# Designing a minibinder against the Flavobacteriales HU domain-containing protein

The target is an HU domain-containing protein from Flavobacteriales, and the binder is an 84-residue minibinder.

Target sequence: MPVKIKAVQKRNPQKPTEPAKWYPQAVGDGETNLSDLAAYASAVSTVSKGDILAVLETVLTKVSQDLSEGKIVRVGEYFTLQMGVTGNSSEKEEEVTAAKVKSAHILFRPGKMLGDMVKLATFKK

Starting binder sequence: SMDFEFSFDLEDLTEETAEKNYQEFKEKLQERFDEAIEALEELGGEESDAAKIIITLIAFLVNEIVKKFFKELVRKKKEEEENS

Computed backbone of the complex, before any changes:
């Protein structure tokens, strides 16, 4: 068993009335980029791939900036991301600066929907 | 559960180490998500198939956010050094 296969779903944009079809993909070598996601979303909507890609880039850029500013990024009931920092202590409040920050961490937490999907796998044989 | 924490050195962050941090984050996220996907594959069925698709899309989205997050941190660090 040298190669694991997983299924991925794609829709043909020239046949928008047909359901999306499943395609095999090798595990460990499958990559999806924003262009692929935009093409899929275009196939199931009336919006062009180019317009969808532009919106996705704008949204992801804003979300990434918010995350870097310490805001909690909450994506519906699917997950949250947040950044924490650790740095040297200071004796006075005004001595605390960004230059004293040494390390950071990203915290990923599943939301209720993602957690429920994992629990489903745990309870079934 | 699927939650996890990824720590990295911010003080000496460069474009090169940010790319290495992103690749390490991506690998750890994939390991965590692959465990859930494998459990769902053993169950089978339409609900399991839908869950695998959603989990895969979530992994993709998280990776794209974190990739841009590291680029933003490098940009901010360069901007602070130029203004100091």
């Amino acid at each position: 068993m040298p190669v694991k296969i997983k299924a991925v779903q794609k829709r043909n944009p020239q046949k928008p009335t047909e359901p999306a079809k499943w395609y095999p993909q090798a595990v460990g070598d499958g990559e999806t980029n924003l262009s692929d996601l935009a093409a899929y979303a275009s196939a199931v909507s009336t919006v062009s791939k180019g317009d969808i890609l532009a919106v996705l880039e704008t949204v992801l850029t804003k979300v990434s900036q918010d995350l870097s500013e310490g805001k909690i990024v909450r994506v519906g009931e699917y997950f949250t991301l947040q950044m924490g920092v650790t740095g040297n202590s200071s004796e006075k409040e005004e001595e605390v600066t960004a230059a004293k920050v040494k390390s950071a961490h990203i915290l990923f937490r599943p939301g209720k929907m993602l957690g429920d999907m994992v629990k489903l796998a745990t309870f079934k044989k | 559960s699927m939650d996890f924490e990824f720590s990295f050195d911010l003080e000496d962050l460069t474009e090169e180490t940010a790319e290495k941090n992103y690749q390490e984050f991506k690998e750890k996220l994939q390991e965590r998500f692959d465990e859930a996907i494998e459990a769902l594959e053993e169950l089978g069925g339409e609900e399991s198939d839908a869950a695998k698709i959603i989990i895969t899309l979530i992994a993709f989205l998280v990776n794209e956010i974190v990739k841009k997050f590291f680029k933003e941190l490098v940009r901010k660090k360069k901007e602070e050094e130029e203004n100091s």

Everything below, the structures and the verdicts on binding alike, comes from computational prediction judged at the binding interface; none of it has been measured.

## 1. D3E

The first variant makes one swap, D3E, in the loop at the start of the binder. D3 sits against R109 and P110 on one of the target's strands. The swap keeps the negative charge and lengthens the side chain by one carbon.

With D3E, the binder is predicted to bind the target about as tightly as before, so the working design stays as it was. E3 leaves P110, rests on L107 and R109, and forms a salt bridge with R109. Either acid can sit beside this positive charge, which probably explains why the change matters so little.

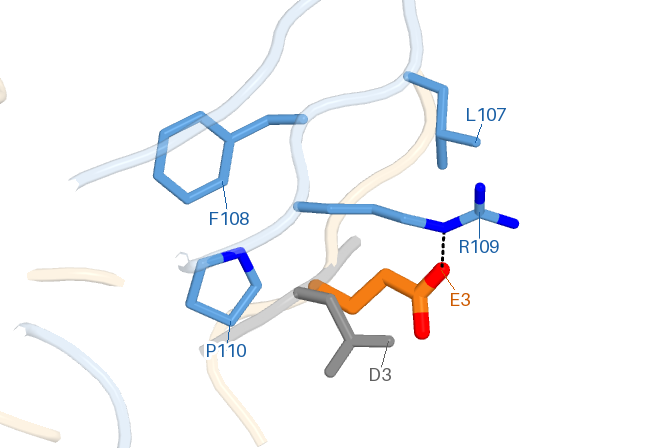
D3E in close-up, with the old side chain in gray, the new one in orange and target residues L107, F108, R109 and P110 in blue. The close-ups each come from a single predicted structure, whose polar contacts are dashed; the discussion ignores those that don't recur across predictions.

## 2. F8L, F25N and F60V

Three phenylalanines change together. F8, on the binder's first strand, shares a backbone hydrogen bond with target A104 and lies against A104, H105 and I106. F25, on helix 1, packs on target I106. F60, on helix 2, covers target N33, L34 and L37.

The trio is predicted to render the binder less potent at binding the target, and none of it is kept. L8 retains the backbone hydrogen bond but loses its side-chain packing. N25 has no steady contact with the target, while V60 still covers N33, L34 and L37 and adds T32. The likeliest weak point is N25, which puts a polar amide where an aromatic ring had met isoleucine, but the three swaps were never separated.

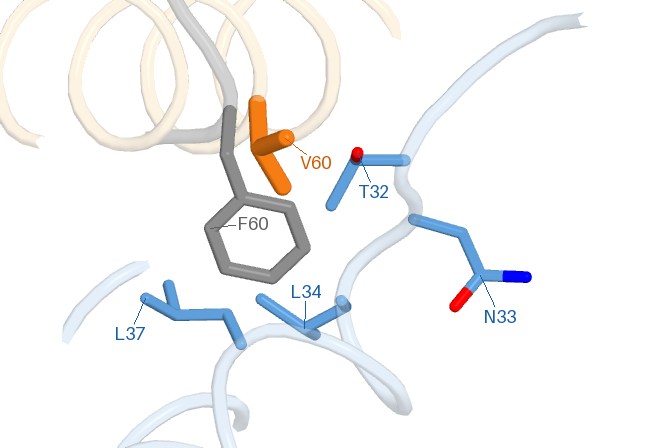
F60V in close-up, with target residues T32, N33, L34 and L37.

## 3. L43E

L43 lies near the end of helix 1, where it packs on L120, A121 and K124 of a target helix. L43E replaces a greasy side chain with a negatively charged one.

Affinity annotation (L43E): no clear departure from the working design is predicted, and L43 stays. E43 gives up L120 and A121, keeps K124, and reaches K125, where its side chain hydrogen-bonds to the target's backbone. A fair inference is that attraction to the two lysines offsets the lost hydrophobic packing.

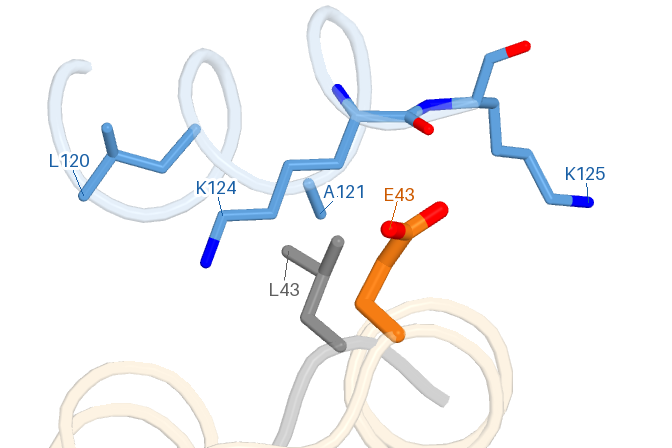
L43E in close-up, with target residues L120, A121, K124 and K125.

## 4. E72D

E72 sits late in helix 2 and packs on target Q65. E72D keeps the charge but shortens the side chain by one carbon.

E72D appears detrimental to binding in the prediction, and the working design keeps E72. D72 trades Q65 for S64, which it both touches and hydrogen-bonds. Nearby, the backbone hydrogen bond from the binder's I65 to S64 disappears. Since the charge is unchanged, side-chain length is the natural suspect, but the contacts alone do not explain why a new hydrogen bond should come with a weaker prediction.

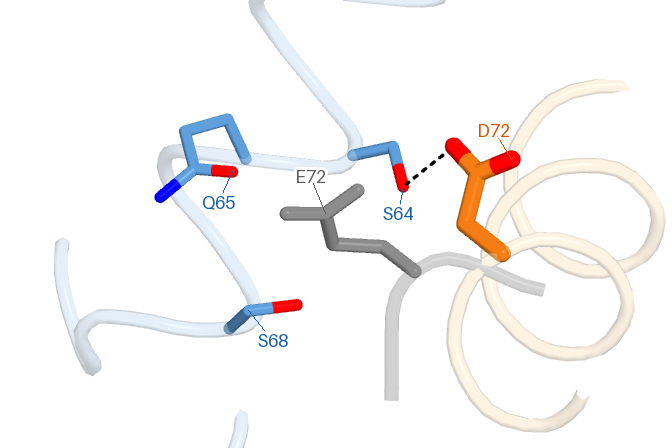
E72D in close-up, with target residues S64, Q65 and S68.

## 5. F69L

F69, on helix 2, is surrounded by target residues L67, S68, M83 and I106. F69L swaps its aromatic ring for a smaller aliphatic side chain.

With F69L, the binder is predicted to bind the target more tightly, and L69 enters the working design. L69 touches the same four target residues as F69 did. Elsewhere, I58 gains contact with target F108, while E5 loses a hydrogen bond to H105 and I65 again loses its backbone bond to S64. The contact list therefore does not account for the gain; perhaps the smaller leucine simply fits this mostly hydrophobic site with less crowding.

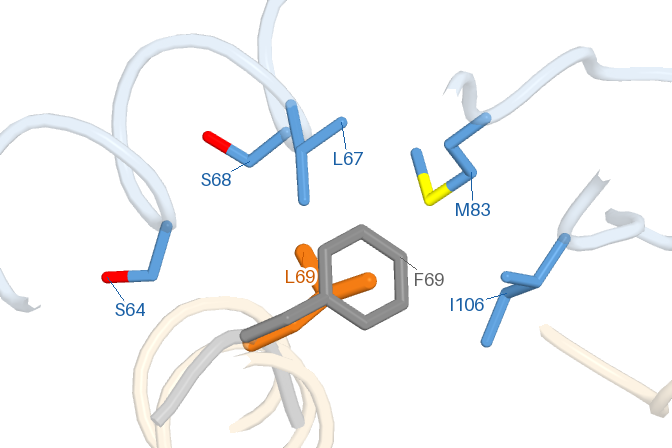
F69L in close-up, with target residues S64, L67, S68, M83 and I106.

## 6. M2L, D3E and F6W

Three swaps fall at the binder's N-terminus. M2 packs on target P110, L114 and V118. D3 now holds a salt bridge with R109. F6, on strand 1, pairs with target I106 through a backbone hydrogen bond.

Together, the swaps are predicted to render the binder neither clearly more nor less potent at binding the target, and they are not carried forward. L2 touches the same three residues as M2, E3 keeps the salt bridge, and W6 keeps the backbone bond while its larger ring also packs on I106. Against that, F4 loses its packing on F108 and F70 its packing on I106. Each replacement preserves the character of the original, which fits the flat result.

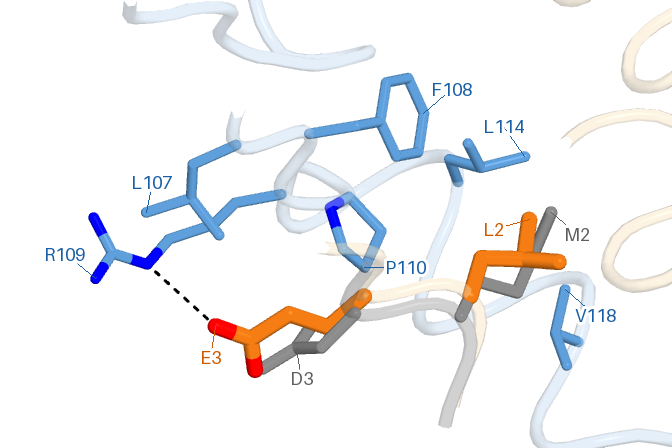
M2L and D3E in close-up, with target residues L107, F108, R109, P110, L114 and V118.

## 7. D3P, I58F and L73D

This variant combines D3P, I58F and L73D. D3 has its salt bridge with R109. I58, in the middle of helix 2, is packed among target Y78, F79, F108 and L114. L73, further along the same helix, rests on target M83.

Affinity annotation (D3P, I58F, L73D): a large decline from the working design is predicted, and all three are dropped. The binder no longer settles in a well-defined position on the target, so no new contacts can be read. D3P removes a charge that had a partner, I58F adds bulk at a packed site, and L73D sets a charge beside methionine. Any of these could hurt, and the variant cannot say which did.

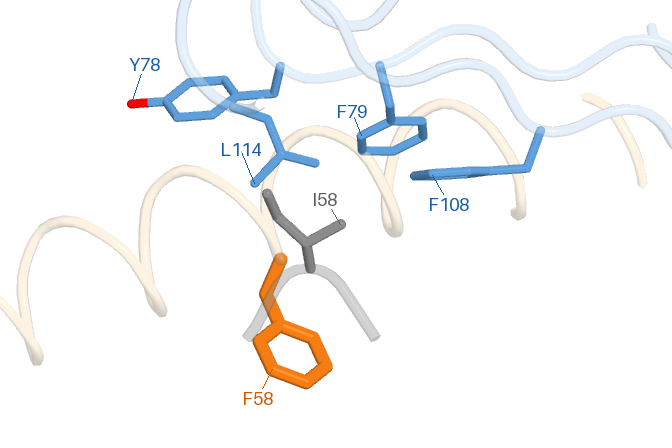
I58F in close-up, with the variant laid onto the earlier design's pose, beside target residues Y78, F79, F108 and L114.

## 8. D3E

D3E returns by itself, now on the working design that carries L69. D3 begins with its salt bridge to target R109.

D3E appears inconsequential for binding in the prediction, and D3 remains. E3 keeps the salt bridge and also lies against L107 and R109. As a small compensation in the other direction, E5 loses its contact with L107. With the charge pairing intact, the extra length seems to buy nothing noticeable.

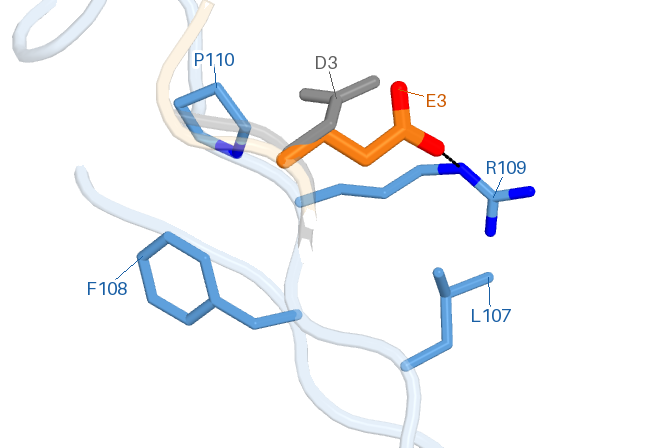
D3E in close-up, with target residues L107, F108, R109 and P110.

## 9. S7R, E42N and F70L

S7, on strand 1, only grazes target A104 and H105. E42, on helix 1, brushes K125. F70, on helix 2, packs on I106. The swaps are S7R, E42N and F70L.

With these three, the binder is predicted to bind the target about as tightly as before, and the working design does not change. R7 merely skims T86, A104 and H105, while N42 and L70 have no steady contact with the target. The loss of F70's packing may be tolerable because other binder residues, L69 among them, still cover I106.

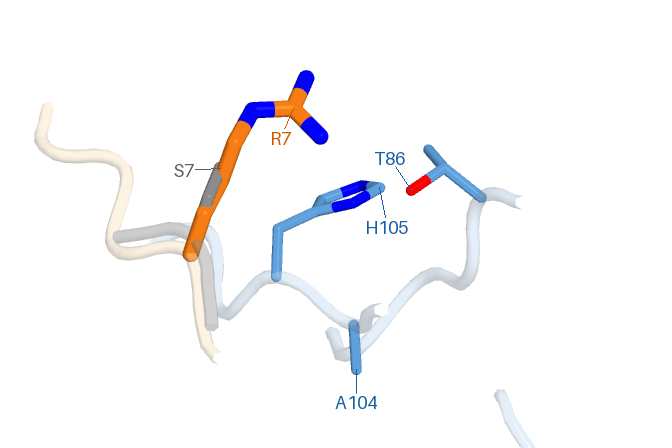
S7R in close-up, with target residues T86, A104 and H105.

## 10. A36V, F60V and K68R

A36, on helix 1, hardly reaches target V118. F60 covers T32, N33, L34 and L37. K68, on helix 2, forms a salt bridge with target E57 and packs on L60. The swaps are A36V, F60V and K68R.

Together they are predicted to render the binder more potent at binding the target, and all three join the working design. V36 now packs on V118. V60 keeps T32 and N33 but gives up L34 and L37, though neighboring L57 picks up L37. R68 preserves both the salt bridge and the packing. The added hydrophobic contact from V36 is a plausible contributor, but the gain belongs to the set.

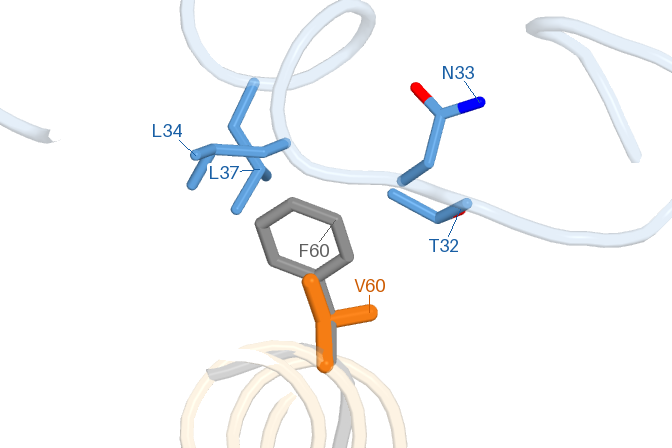
F60V in close-up, with target residues T32, N33, L34 and L37.

## 11. A39E

A39, on helix 1, barely meets target A121. A39E puts a longer, charged side chain there.

Affinity annotation (A39E): no clear departure from the working design is predicted, and A39 stays. E39 finds no steady partner. Around it, M2 loses V118, L40 loses A121 and A51 loses M117, while L43 gains T122. Those losses might suggest a weaker binder, yet the prediction does not show one; A39 itself had little contact to lose.

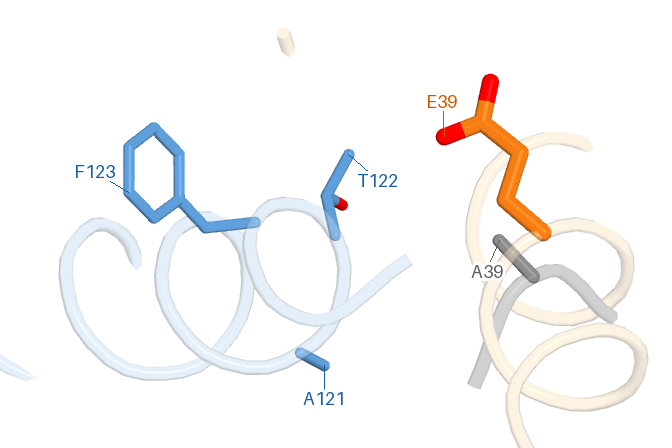
A39E in close-up, with target residues A121, T122 and F123.

## 12. E46L, E47A and L69N

E46 and E47 stand at the start of helix 2; E46 has no steady target contact and E47 only grazes L120. L69 is packed against L67, S68, M83 and I106. The swaps are E46L, E47A and L69N.

The combination appears strongly detrimental to binding in the prediction, and none of it is kept. The binder again lacks a dependable placement on the target, leaving no contacts to interpret. L69N is the leading suspect, since it puts a polar amide into a largely hydrophobic site, but the variant does not isolate it.

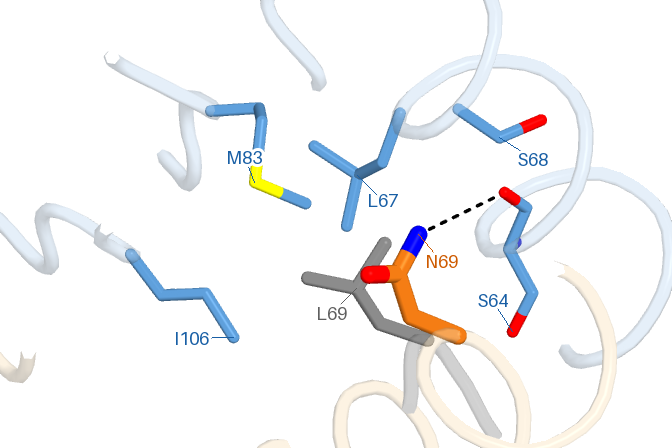
L69N in close-up, with target residues L67, S68, M83, I106 and S64.

## 13. D3E, I55L and I58V

In the present working design, D3 lightly touches target F108, R109 and P110. I55 packs on L114, and I58 on Y78, F79, F108 and L114. The swaps are D3E, I55L and I58V.

With this set, the binder is predicted to bind the target about as tightly as before, so nothing is carried forward. E3 forms the salt bridge with R109 and packs on L107. L55 only skims L114 and M117, whereas V58 keeps all four of its neighbors. The swaps at 55 and 58 stay aliphatic, which probably limits any disturbance.

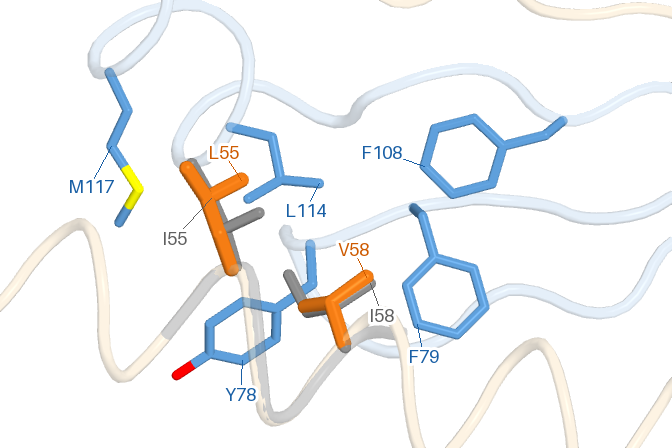
I58V and I55L in close-up, with target residues Y78, F79, F108, L114 and M117.

## 14. A50R, K52A and L57I

All three positions are on helix 2. A50 and K52 have no steady contact with the target, and L57 packs on L37. The swaps are A50R, K52A and L57I.

As a set, they are predicted to render the binder more potent at binding the target, and all three enter the working design. R50 and A52 still make no steady contact, and I57 stays on L37. The additions come from unchanged residues: E47 packs on L120, I55 on M117 and V60 on L37. The swaps' own contacts do not explain the gain, nor can it be assigned to one of them.

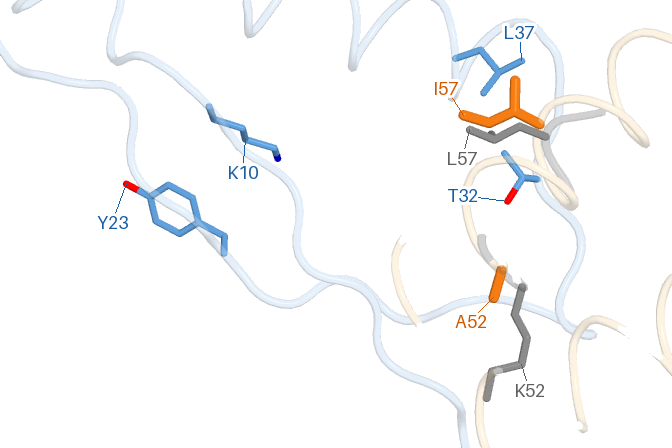
L57I and K52A in close-up, with target residues K10, Y23, T32 and L37.

## 15. M2L, A39E and L43E

M2 packs on target P110, L114 and V118. A39 now packs on A121, and L43 lightly touches L120 and K124. The swaps are M2L, A39E and L43E.

Affinity annotation (M2L, A39E, L43E): no clear departure from the working design is predicted, and the original residues stay. L2 holds the same three contacts, E39 grazes A121 and K125, and E43 packs on K124. F4 loses F108 while D3 gains P110. Negative charges near the target's lysines again look acceptable, without a visible benefit.

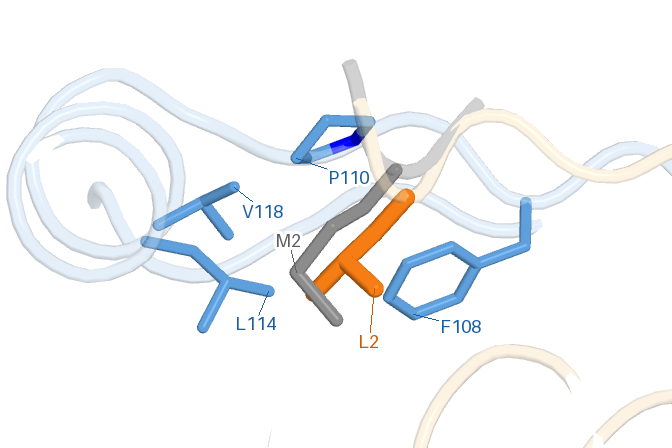
M2L in close-up, with target residues F108, P110, L114 and V118.

## 16. M2L

M2L is now made alone. M2 packs on target P110, L114 and V118, and the swap exchanges one flexible hydrophobic side chain for another.

M2L appears inconsequential for binding in the prediction, and M2 is retained. L2 touches the same three residues, and D3 gains P110. Similar size and greasiness probably make the two interchangeable here.

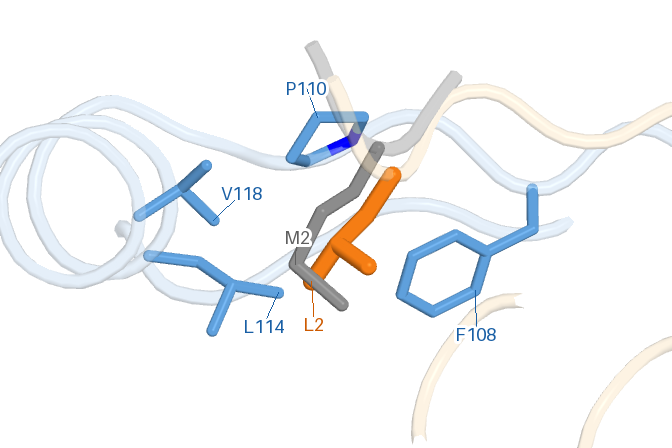
M2L in close-up, with target residues F108, P110, L114 and V118.

## The resulting design

The best design overall is the one set by A50R, K52A and L57I on top of F69L, A36V, F60V and K68R. Its predicted binding is far better than the starting design's.

Final binder sequence: SMDFEFSFDLEDLTEETAEKNYQEFKEKLQERFDEVIEALEELGGEESDRAAIIITIIAVLVNEIVKRLFKELVRKKKEEEENS

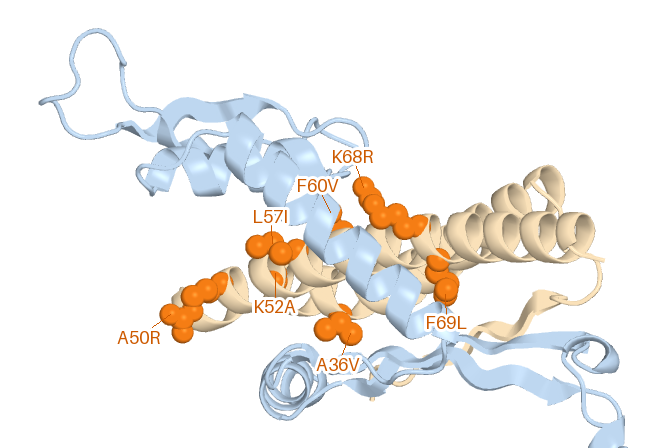
The whole final complex, with the target in pale blue, the binder in pale orange and the side chains that differ from the start shown as orange spheres.

## What this target wants from a binder

The predictions favor a binder whose first strand pairs with the target's 102–108 strand while helix 2 fills the hydrophobic surface beside it. F4, F6 and F8 supply backbone hydrogen bonds to F108, I106 and A104. Tryptophan at 6 is tolerated within a neutral set; leucine at 8 appears only in a weaker one.

On helix 2, position 69 offers the clearest lesson: leucine is favored over phenylalanine, and asparagine occurs only in a set with a large predicted loss. Aliphatic side chains suit 55, 57 and 58, facing target M117, L37 and the Y78, F79, F108 and L114 cluster. Valine works at 60 in the best design, although it also appears in a losing set. Keep a basic residue at 68 for target E57, and glutamate rather than aspartate at 72. Be wary of phenylalanine at 58 or a charge at 73, though both were tried only together, alongside D3P.

The edges are more forgiving. Position 2 accepts methionine or leucine, and position 3 accepts either acid near target R109. On helix 1, valine at 36 belongs to a favorable set, and glutamate is tolerated at 39 and 43. Avoid a polar residue at 25 as a precaution, since its only test was in a losing combination.